Mutations in a nanobody against nucleoid-associated protein B1H09_07065

A methionine set among acidic residues marks the binding site on the bacterial nucleoid-associated protein B1H09_07065. It lies on a helix, near an acidic loop and a glycine-rich loop.

Target sequence: MKKMMAQAQKMQQDMMKAQEELAQERVEGSSGGGMVKVTVTGQSDVVGIKISPEVVDPEDVEMLEDMILAAVHDAVEKSKTVAEKKMGRLGVPGGLGGLM

Starting nanobody sequence: EVQVVESGGGLVQPGGSLRLSCAASGFTFSENLILLGWYRQAPGNQHERVAIIFKDGTTRYPDSVKGRFTISRDNAKNTGYLQMNSLKSEDTAVYYCATAVKNEGGIAKDYWGQGTQVTVSS

Structure prediction before any mutation:
């Protein structure tokens, strides 16, 4: 009984530390070969957007919106991979439940 | 499955010309293309954008290739092109075609080809 509680407490501490480390990580996604770049944390929070003036056309705002969405999707996919690798190193298979 | 495949690379002497092609499948330029770009990477360098064509036909070039390179596309053939004239040794690189495409689910994403080698050498 004590051994199972100590293991559970250790796992909780490791998961909290991993989440703190993920919050400090920066992952960049892009679209248009780098014309739009989005930076997210390892927890998929958006912290930066950089847009090349070449993609900005006041007569076609929908194109810019599409390019931003593409860069965000790329960044978020990459950040999920980073998080999966960090959780895998902790031996927590399927730890997605802890991220909700 | 969306794919783009480059072709037309090769060895050419300085001052020569090459035409690169970018054949696309899994989407149509007329319906799904947001933009098509040509990029190059020499060893040890990051990708450099050398031409962009947007859905509306507008084109953009960096100063390093302006006047020498021309991007175009043929919607009926679902193919993009890069005409490269007055080639210089510094144009030696692997050239990539990339497309930003909006799929049937409304998701926009970049798709990159495998690259084609262009070598400008005596």
């Amino acid at each position: 009984m004590k051994k199972m509680m100590a293991q559970a407490q250790k796992m909780q501490q490791d998961m909290m530390k991993a989440q703190e480390e993920l919050a400090q990580e920066r992952v960049e996604g892009s679209s248009g070969g780098g014309m739009v770049k989005v930076t997210v944390t390892g927890q998929s929070d958006v912290v930066g957007i950089k847009i090349s003036p070449e993609v900005v056309d006041p007569e076609d705002v929908e194109m810019l919106e599409d390019m931003i969405l593409a860069a965000v999707h790329d960044a978020v996919e990459k950040s999920k991979t980073v998080a999966e690798k960090k959780m895998g190193r902790l031996g927590v298979p399927g730890g997605l439940g802890g991220l909700m | 499955e969306v794919q783009v495949v480059e072709s037309g690379g090769g060895l050419v002497q300085p001052g020569g010309s090459l035409r690169l092609s970018c054949a696309a499948s899994g989407f149509t330029f007329s319906e799904n293309l947001i933009l098509l770009g040509w990029y190059r990477q020499a060893p040890g360098n990051q990708h450099e954008r050398v031409a962009i064509i947007f859905k509306d036909g507008t084109t953009r070039y960096p100063d390093s290739v302006k006047g020498r390179f021309t991007i175009s596309r043929d919607n009926a053939k679902n193919t993009g092109y890069l005409q490269m004239n007055s080639l210089k040794s510094e144009d030696t690189a692997v050239y990539y075609c990339a497309t930003a495409v909006k799929n049937e689910g409304g998701i926009a994403k970049d798709y990159w080809g495998q690259g084609t080698q262009v070598t400008v050498s005596s």

All structures and changes in binding described here come from computation, and none has been measured. Residues are numbered sequentially along each chain, without an antibody numbering scheme.

Round 1 tests K102N+K109Q in the binder's CDR3. K102 forms salt bridges with target E62 and D66, while K109 only grazes target A70 and E77. The predicted binding outcome, with the starting design as the point of comparison, is a large loss. The variant cannot be placed reliably on the target. Removing positive charge beside an acidic helix is a plausible cause, although the mutations are not separated here.

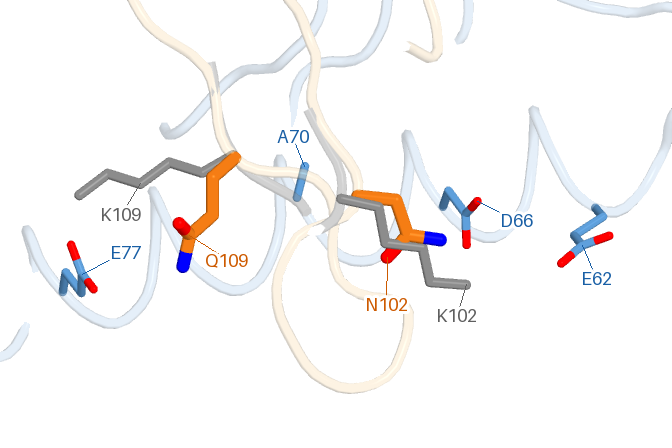
K102N+K109Q is drawn on the starting pose, with old side chains gray, new ones orange and target E62, D66, A70 and E77 blue. These views use one predicted model apiece and draw its polar contacts as dashes; the text follows the consensus of the predictions, so the two can differ.

Round 2 tests I34V+D56R. Binder I34 in CDR1 rests against target D66 and M67, and binder D56 in CDR2 lies near the like-charged target D57. With the starting design as the baseline, the pair raises predicted affinity and becomes the best design so far. R56 hydrogen-bonds to the backbone of target E59 and lies against D60, while V34 makes only faint contact. Relief of charge repulsion is the likeliest explanation, though neither mutation is tested alone here.

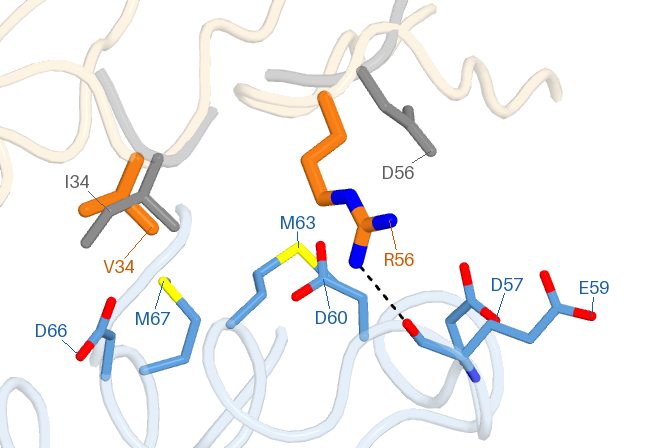
I34V+D56R is shown with target D57, E59, D60, D66 and M67.

Round 3 tests F54L+R56S in CDR2. Binder F54 contacts target M63, and R56 engages target E59 and D60. The pair has essentially no effect on predicted binding and is not kept. L54 still meets M63, S56 hydrogen-bonds to target D57, and neighboring binder residues gain contacts. These may compensate for the arginine, and serine likewise avoids a negative charge beside the acidic loop.

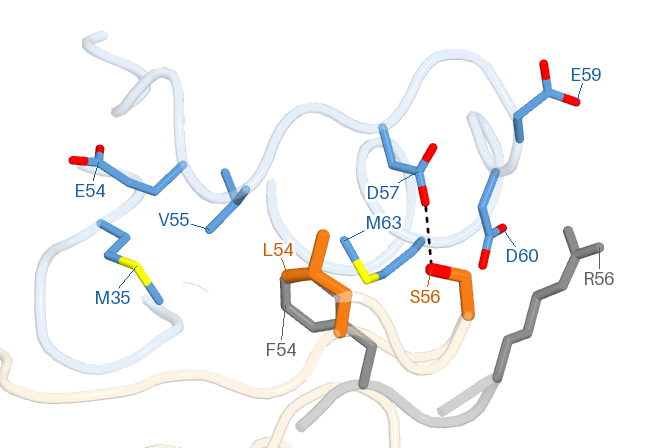
F54L+R56S is shown with target D57, E59, D60 and M63.

Round 4 tests F54I+R60K, also in CDR2. Binder F54 sits against target M63, and R60 hydrogen-bonds to the backbone of target E54. Relative to the best design so far, the pair makes the modelled interaction weaker. I54 retains the M63 contact, but K60 scarcely reaches E54. The lost hydrogen bond may be responsible, since lysine is shorter than arginine and offers fewer ways to donate one.

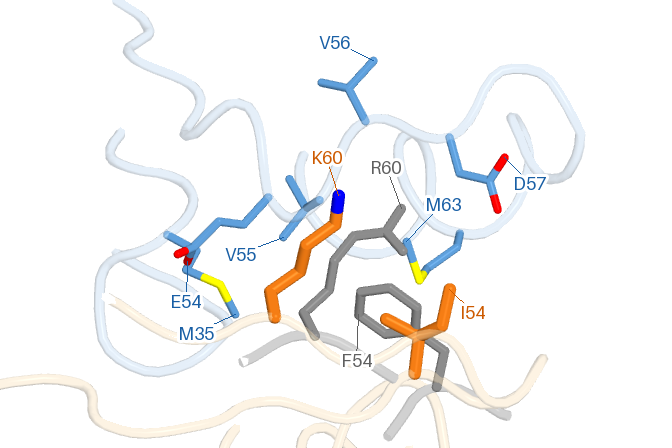
F54I+R60K is shown with target E54, V55 and M63.

Round 5 tests R56Y+A108W. Binder R56 contacts target E59 and D60, while A108 in CDR3 lightly brushes target D66 and A70. Against the best design so far, the predicted outcome is a large loss. No dependable bound arrangement emerges, so contacts cannot identify the cause. Tryptophan may be too bulky beside the helix, and tyrosine removes a charge suited to the acidic loop.

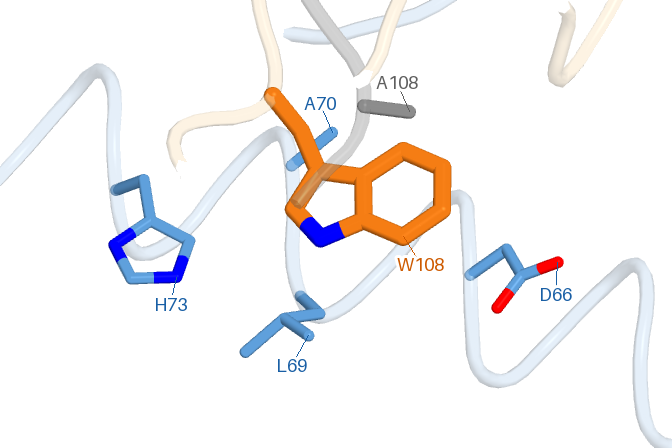
A108W is shown with target D66, L69, A70 and H73.

Round 6 tests L35K+F54T. Binder L35 in CDR1 lies against target G32 and M67, and F54 against target M63. With the best design so far as the baseline, the pair sharply lowers predicted affinity. The variant has no well-defined position on the target. A charged lysine would probably be costly to bury beside methionine, and threonine offers less nonpolar surface than phenylalanine.

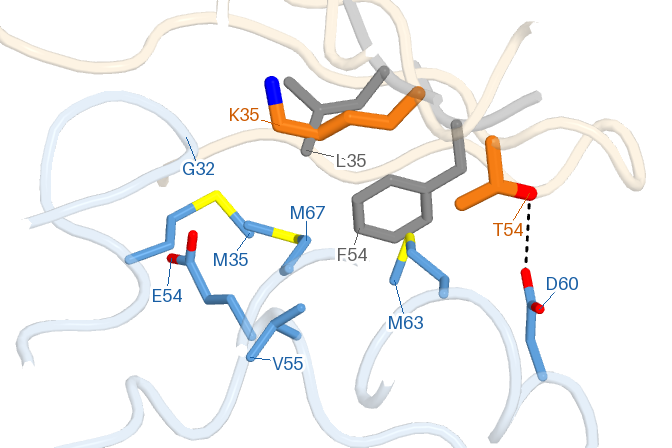
L35K+F54T is shown with target G32, M63 and M67.

Round 7 tests I107E+A108I in CDR3. Binder I107 leans on target H73, and A108 grazes target D66 and A70. The pair greatly weakens predicted binding. I108 now presses against D66 and A70, but E107 hardly meets H73, and binder A100 loses target M67. Binder R56 gains a salt bridge with target D60, apparently too little to offset a poorer fit of CDR3 along the helix.

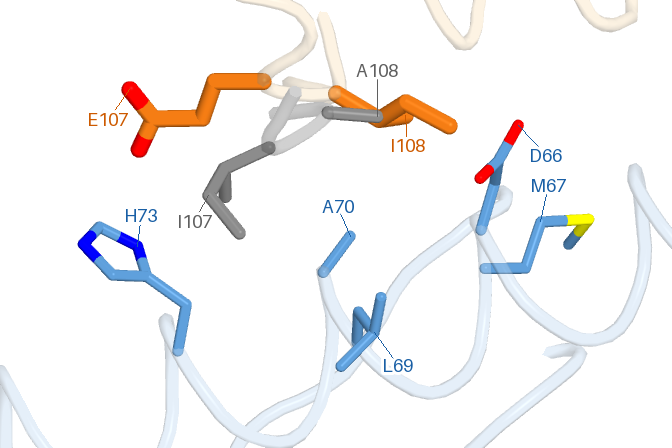
I107E+A108I is shown with target D66, M67, A70 and H73.

Round 8 tests F54S+T58I in CDR2. Binder F54 contacts target M63, while T58 only just reaches target D57. Relative to the best design so far, the pair makes the modelled interaction neither stronger nor weaker, and it is not kept. S54 still contacts M63, I58 remains peripheral, and binder R49 gains packing against target E54. An aromatic ring therefore seems dispensable at position 54.

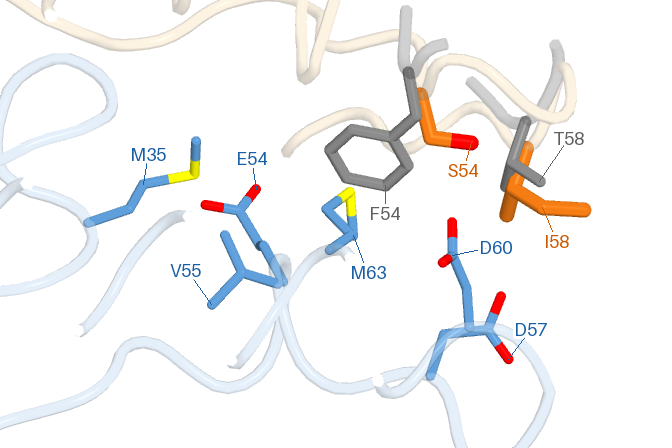
F54S+T58I is shown with target E54, D57 and M63.

Round 9 tests K102G alone. In the best design so far, this CDR3 lysine lies along target D66 and forms a salt bridge with it. The predicted binding outcome is a large loss. The variant cannot be positioned with confidence, and here the effect belongs to position 102. Glycine removes both the charge and the side-chain packing, and it may also loosen the loop.

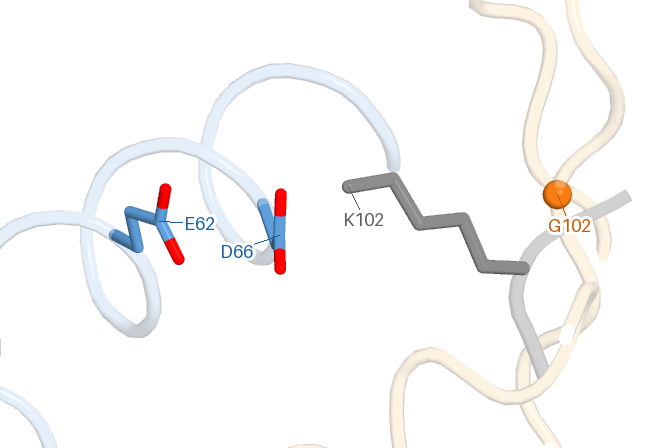
K102G is shown with target E62 and D66.

Round 10 tests A100L, at a CDR3 position that contacts target M67. With the best design so far as the baseline, the mutation raises predicted affinity, and it is carried forward with I34V+D56R. L100 has the same partner as the alanine. The larger nonpolar side chain probably fills the space beside the methionine more completely.

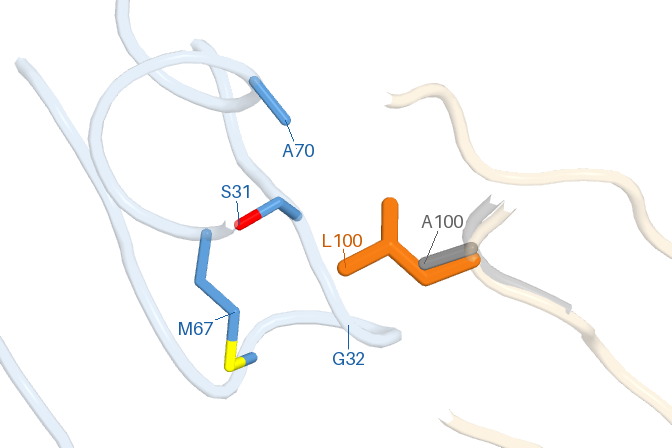
A100L is shown with target S31, G32, M67 and A70.

Round 11 tests V34R+A108I. Binder V34 makes faint contact with target M63 and D66, as A108 does with target D66 and A70. The pair weakens predicted binding. R34 gains a salt bridge with D66 and packing against M63, and I108 meets the helix more fully. However, binder K102 no longer packs against D66, and I107 loses target H73. The larger side chains may displace neighbors whose contacts matter more.

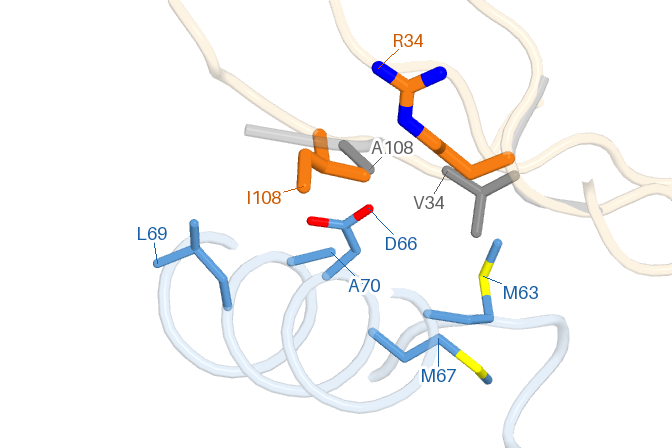
V34R+A108I is shown with target M63, D66 and A70.

Round 12 tests R60H+L100Y. Binder R60 hydrogen-bonds to the backbone of target E54, and L100 rests against target M67. Relative to the best design so far, the pair makes the modelled interaction far weaker. No reliable complex is obtained. Tyrosine may overfill a space that accepts leucine, and histidine may fall short of the E54 backbone, but their shares are unknown.

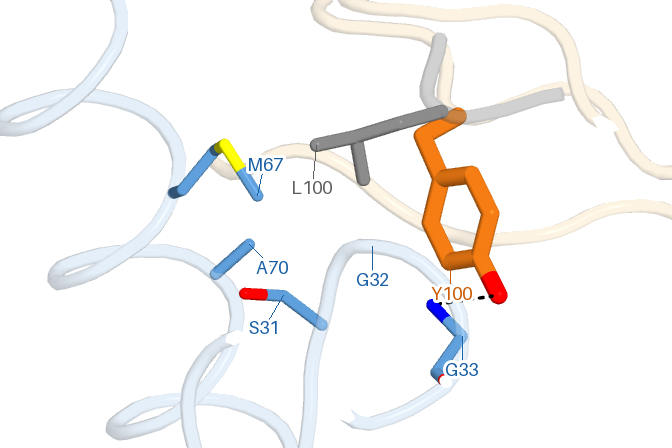
L100Y is shown with target S31, G32, M67 and A70.

Round 13 tests L35Y+K102N. Binder L35 contacts target G32, M35 and M67, and K102 pairs with target D66. With the best design so far as the point of comparison, the predicted outcome is a loss. Y35 keeps G32 and M67 but loses M35, and N102 replaces the salt bridge with a hydrogen bond. Binder R60 and D110 also lose hydrogen bonds to the backbone of target E54 and G33, respectively. Both the missing charge and the added bulk could contribute.

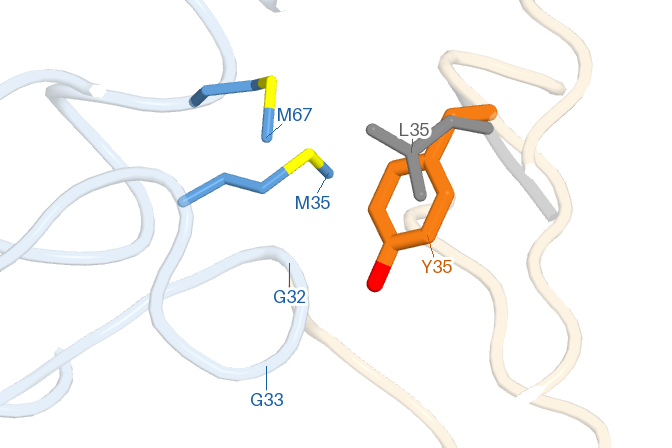
L35Y is shown with target G32, G33, M35 and M67.

Round 14 tests K55R, at a CDR2 position with no consistent target contact. With the best design so far as the reference, the mutation keeps predicted affinity near baseline and is not retained. R55 forms salt bridges with target D60 and D66 and lies against M63. These contacts do not explain the unchanged result, although exposed salt bridges often barely repay the cost of displacing water.

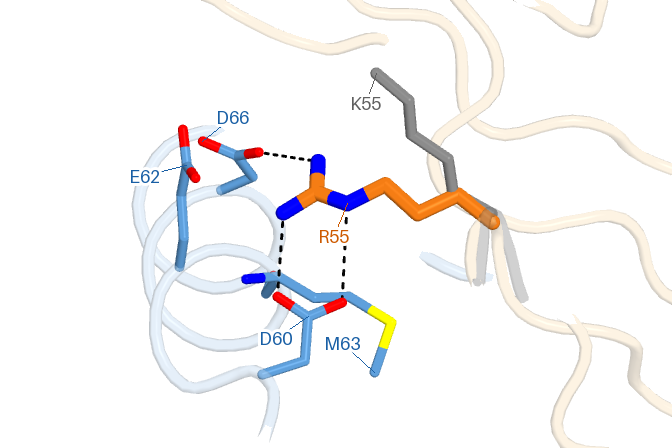
K55R is shown with target D60, E62, M63 and D66.

Round 15 tests D110F in CDR3. Binder D110 sits against target S31 and G32 and hydrogen-bonds to the backbone of G32 and G33. The mutation greatly weakens predicted binding. F110 retains only packing against G32, while binder L35 loses target M35 and binder W112 loses target G33. A carboxylate can accept hydrogen bonds from a glycine loop and phenylalanine cannot, so D110 probably anchors this side of the interface.

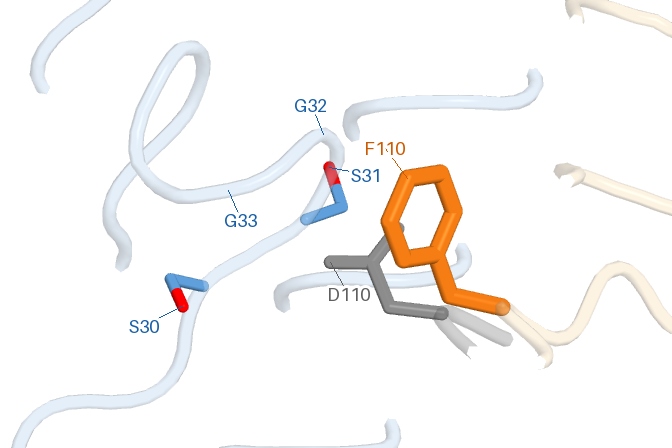
D110F is shown with target S30, S31, G32 and G33.

Round 16 tests F54L+K55R. Binder F54 currently contacts target V55 and M63, while K55 has no lasting partner. Relative to the best design so far, the pair makes the modelled interaction stronger, and both mutations are carried forward. L54 and R55 both meet M63, and R55 forms salt bridges with target D60 and D66. Binder R56 gains a salt bridge with target D57, binder I52 shifts from target M35 to E54, and binder L35 loses its methionine contacts. Since K55R alone is neutral, the smaller leucine may let CDR2 settle where its arginines are more useful. F54L is not tested alone, so dependence on R55 remains an inference.

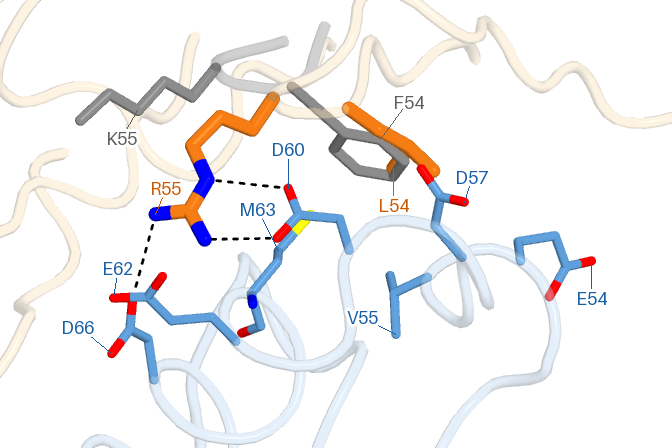
F54L+K55R is shown with target V55, D57, D60, M63 and D66.

Round 17 tests V34I, which restores the starting residue in CDR1. Binder V34 only skims target M63, D66 and M67. Against the best design so far, the predicted outcome is a wash, and valine stays. I34 gains packing against M63 without evident benefit. This tolerance suggests that D56R supplies the gain in round 2, although the surrounding sequence now differs.

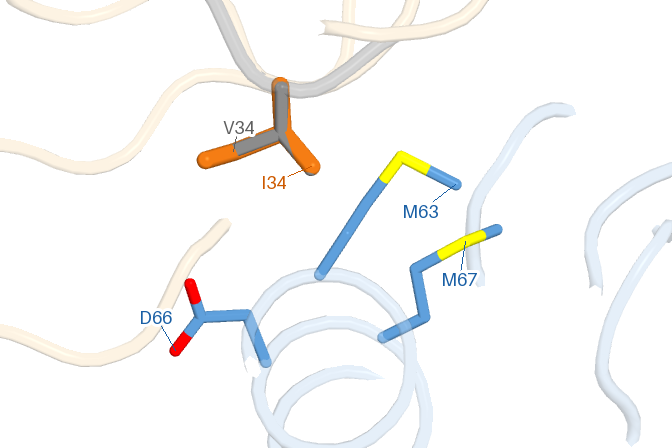
V34I is shown with target M63, D66 and M67.

Round 18 tests A108V, at the CDR3 alanine that grazes target D66 and A70. With the best design so far as the baseline, the mutation lowers predicted affinity. V108 packs against both residues and CDR1 gains helix contacts, but binder I107 loses target H73 and D110 loses its hydrogen bond to target G33. Even modest bulk here seems to shift CDR3, consistent with the losses in every variant carrying isoleucine or tryptophan at this position.

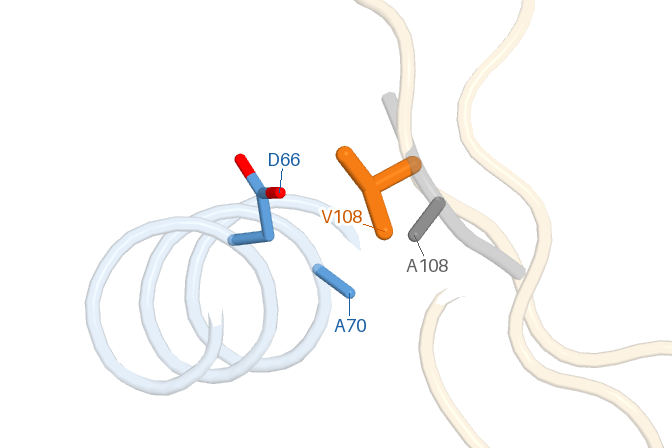
A108V is shown with target D66 and A70.

The best design overall is that of round 16, which carries I34V+F54L+K55R+D56R+A100L. It is predicted to bind far better than the starting design, and its interface is modelled with confidence.

Final nanobody sequence: EVQVVESGGGLVQPGGSLRLSCAASGFTFSENLVLLGWYRQAPGNQHERVAIILRRGTTRYPDSVKGRFTISRDNAKNTGYLQMNSLKSEDTAVYYCATLVKNEGGIAKDYWGQGTQVTVSS

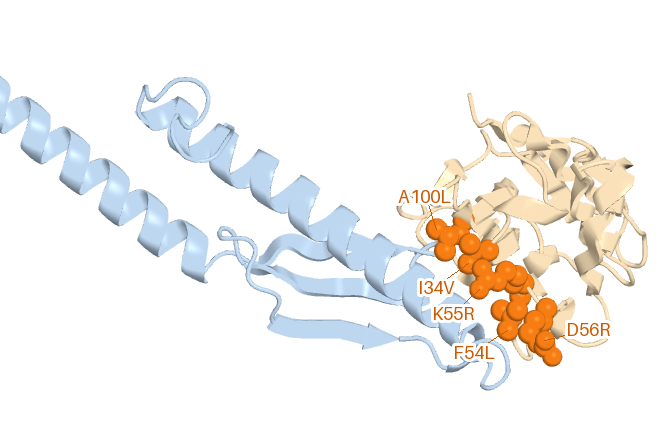
The whole final complex is shown with the target pale blue, the binder pale orange and the side chains that differ from the start as orange spheres.

The predictions favor a binder that presents positive charge to the target's acidic residues: lysine at 102 for target D66, and arginines at 55 and 56, alongside leucine at 54, for target D57, D60 and D66. They favor aliphatic side chains along the helix, with binder L35 and L54 at target M63, L100 at M67, and I107 at A70 and H73. The target's exposed backbone suits polar partners, chiefly binder D110 at G32 and G33 and probably R60 at E54. Framework residues Y39, R49 and W112 also contact the target, but their importance is untested.

The clearest mutations to avoid, each tested alone, are those that strip the side chain from binder K102, replace D110 with a nonpolar ring, or enlarge A108. Paired mutations also argue, less directly, against acidic residues at 56 and 107, lysine or tyrosine at 35, and tyrosine at 100. The predictions favor added bulk where it preserves the hold of CDR3 on both the helix and the glycine-rich loop.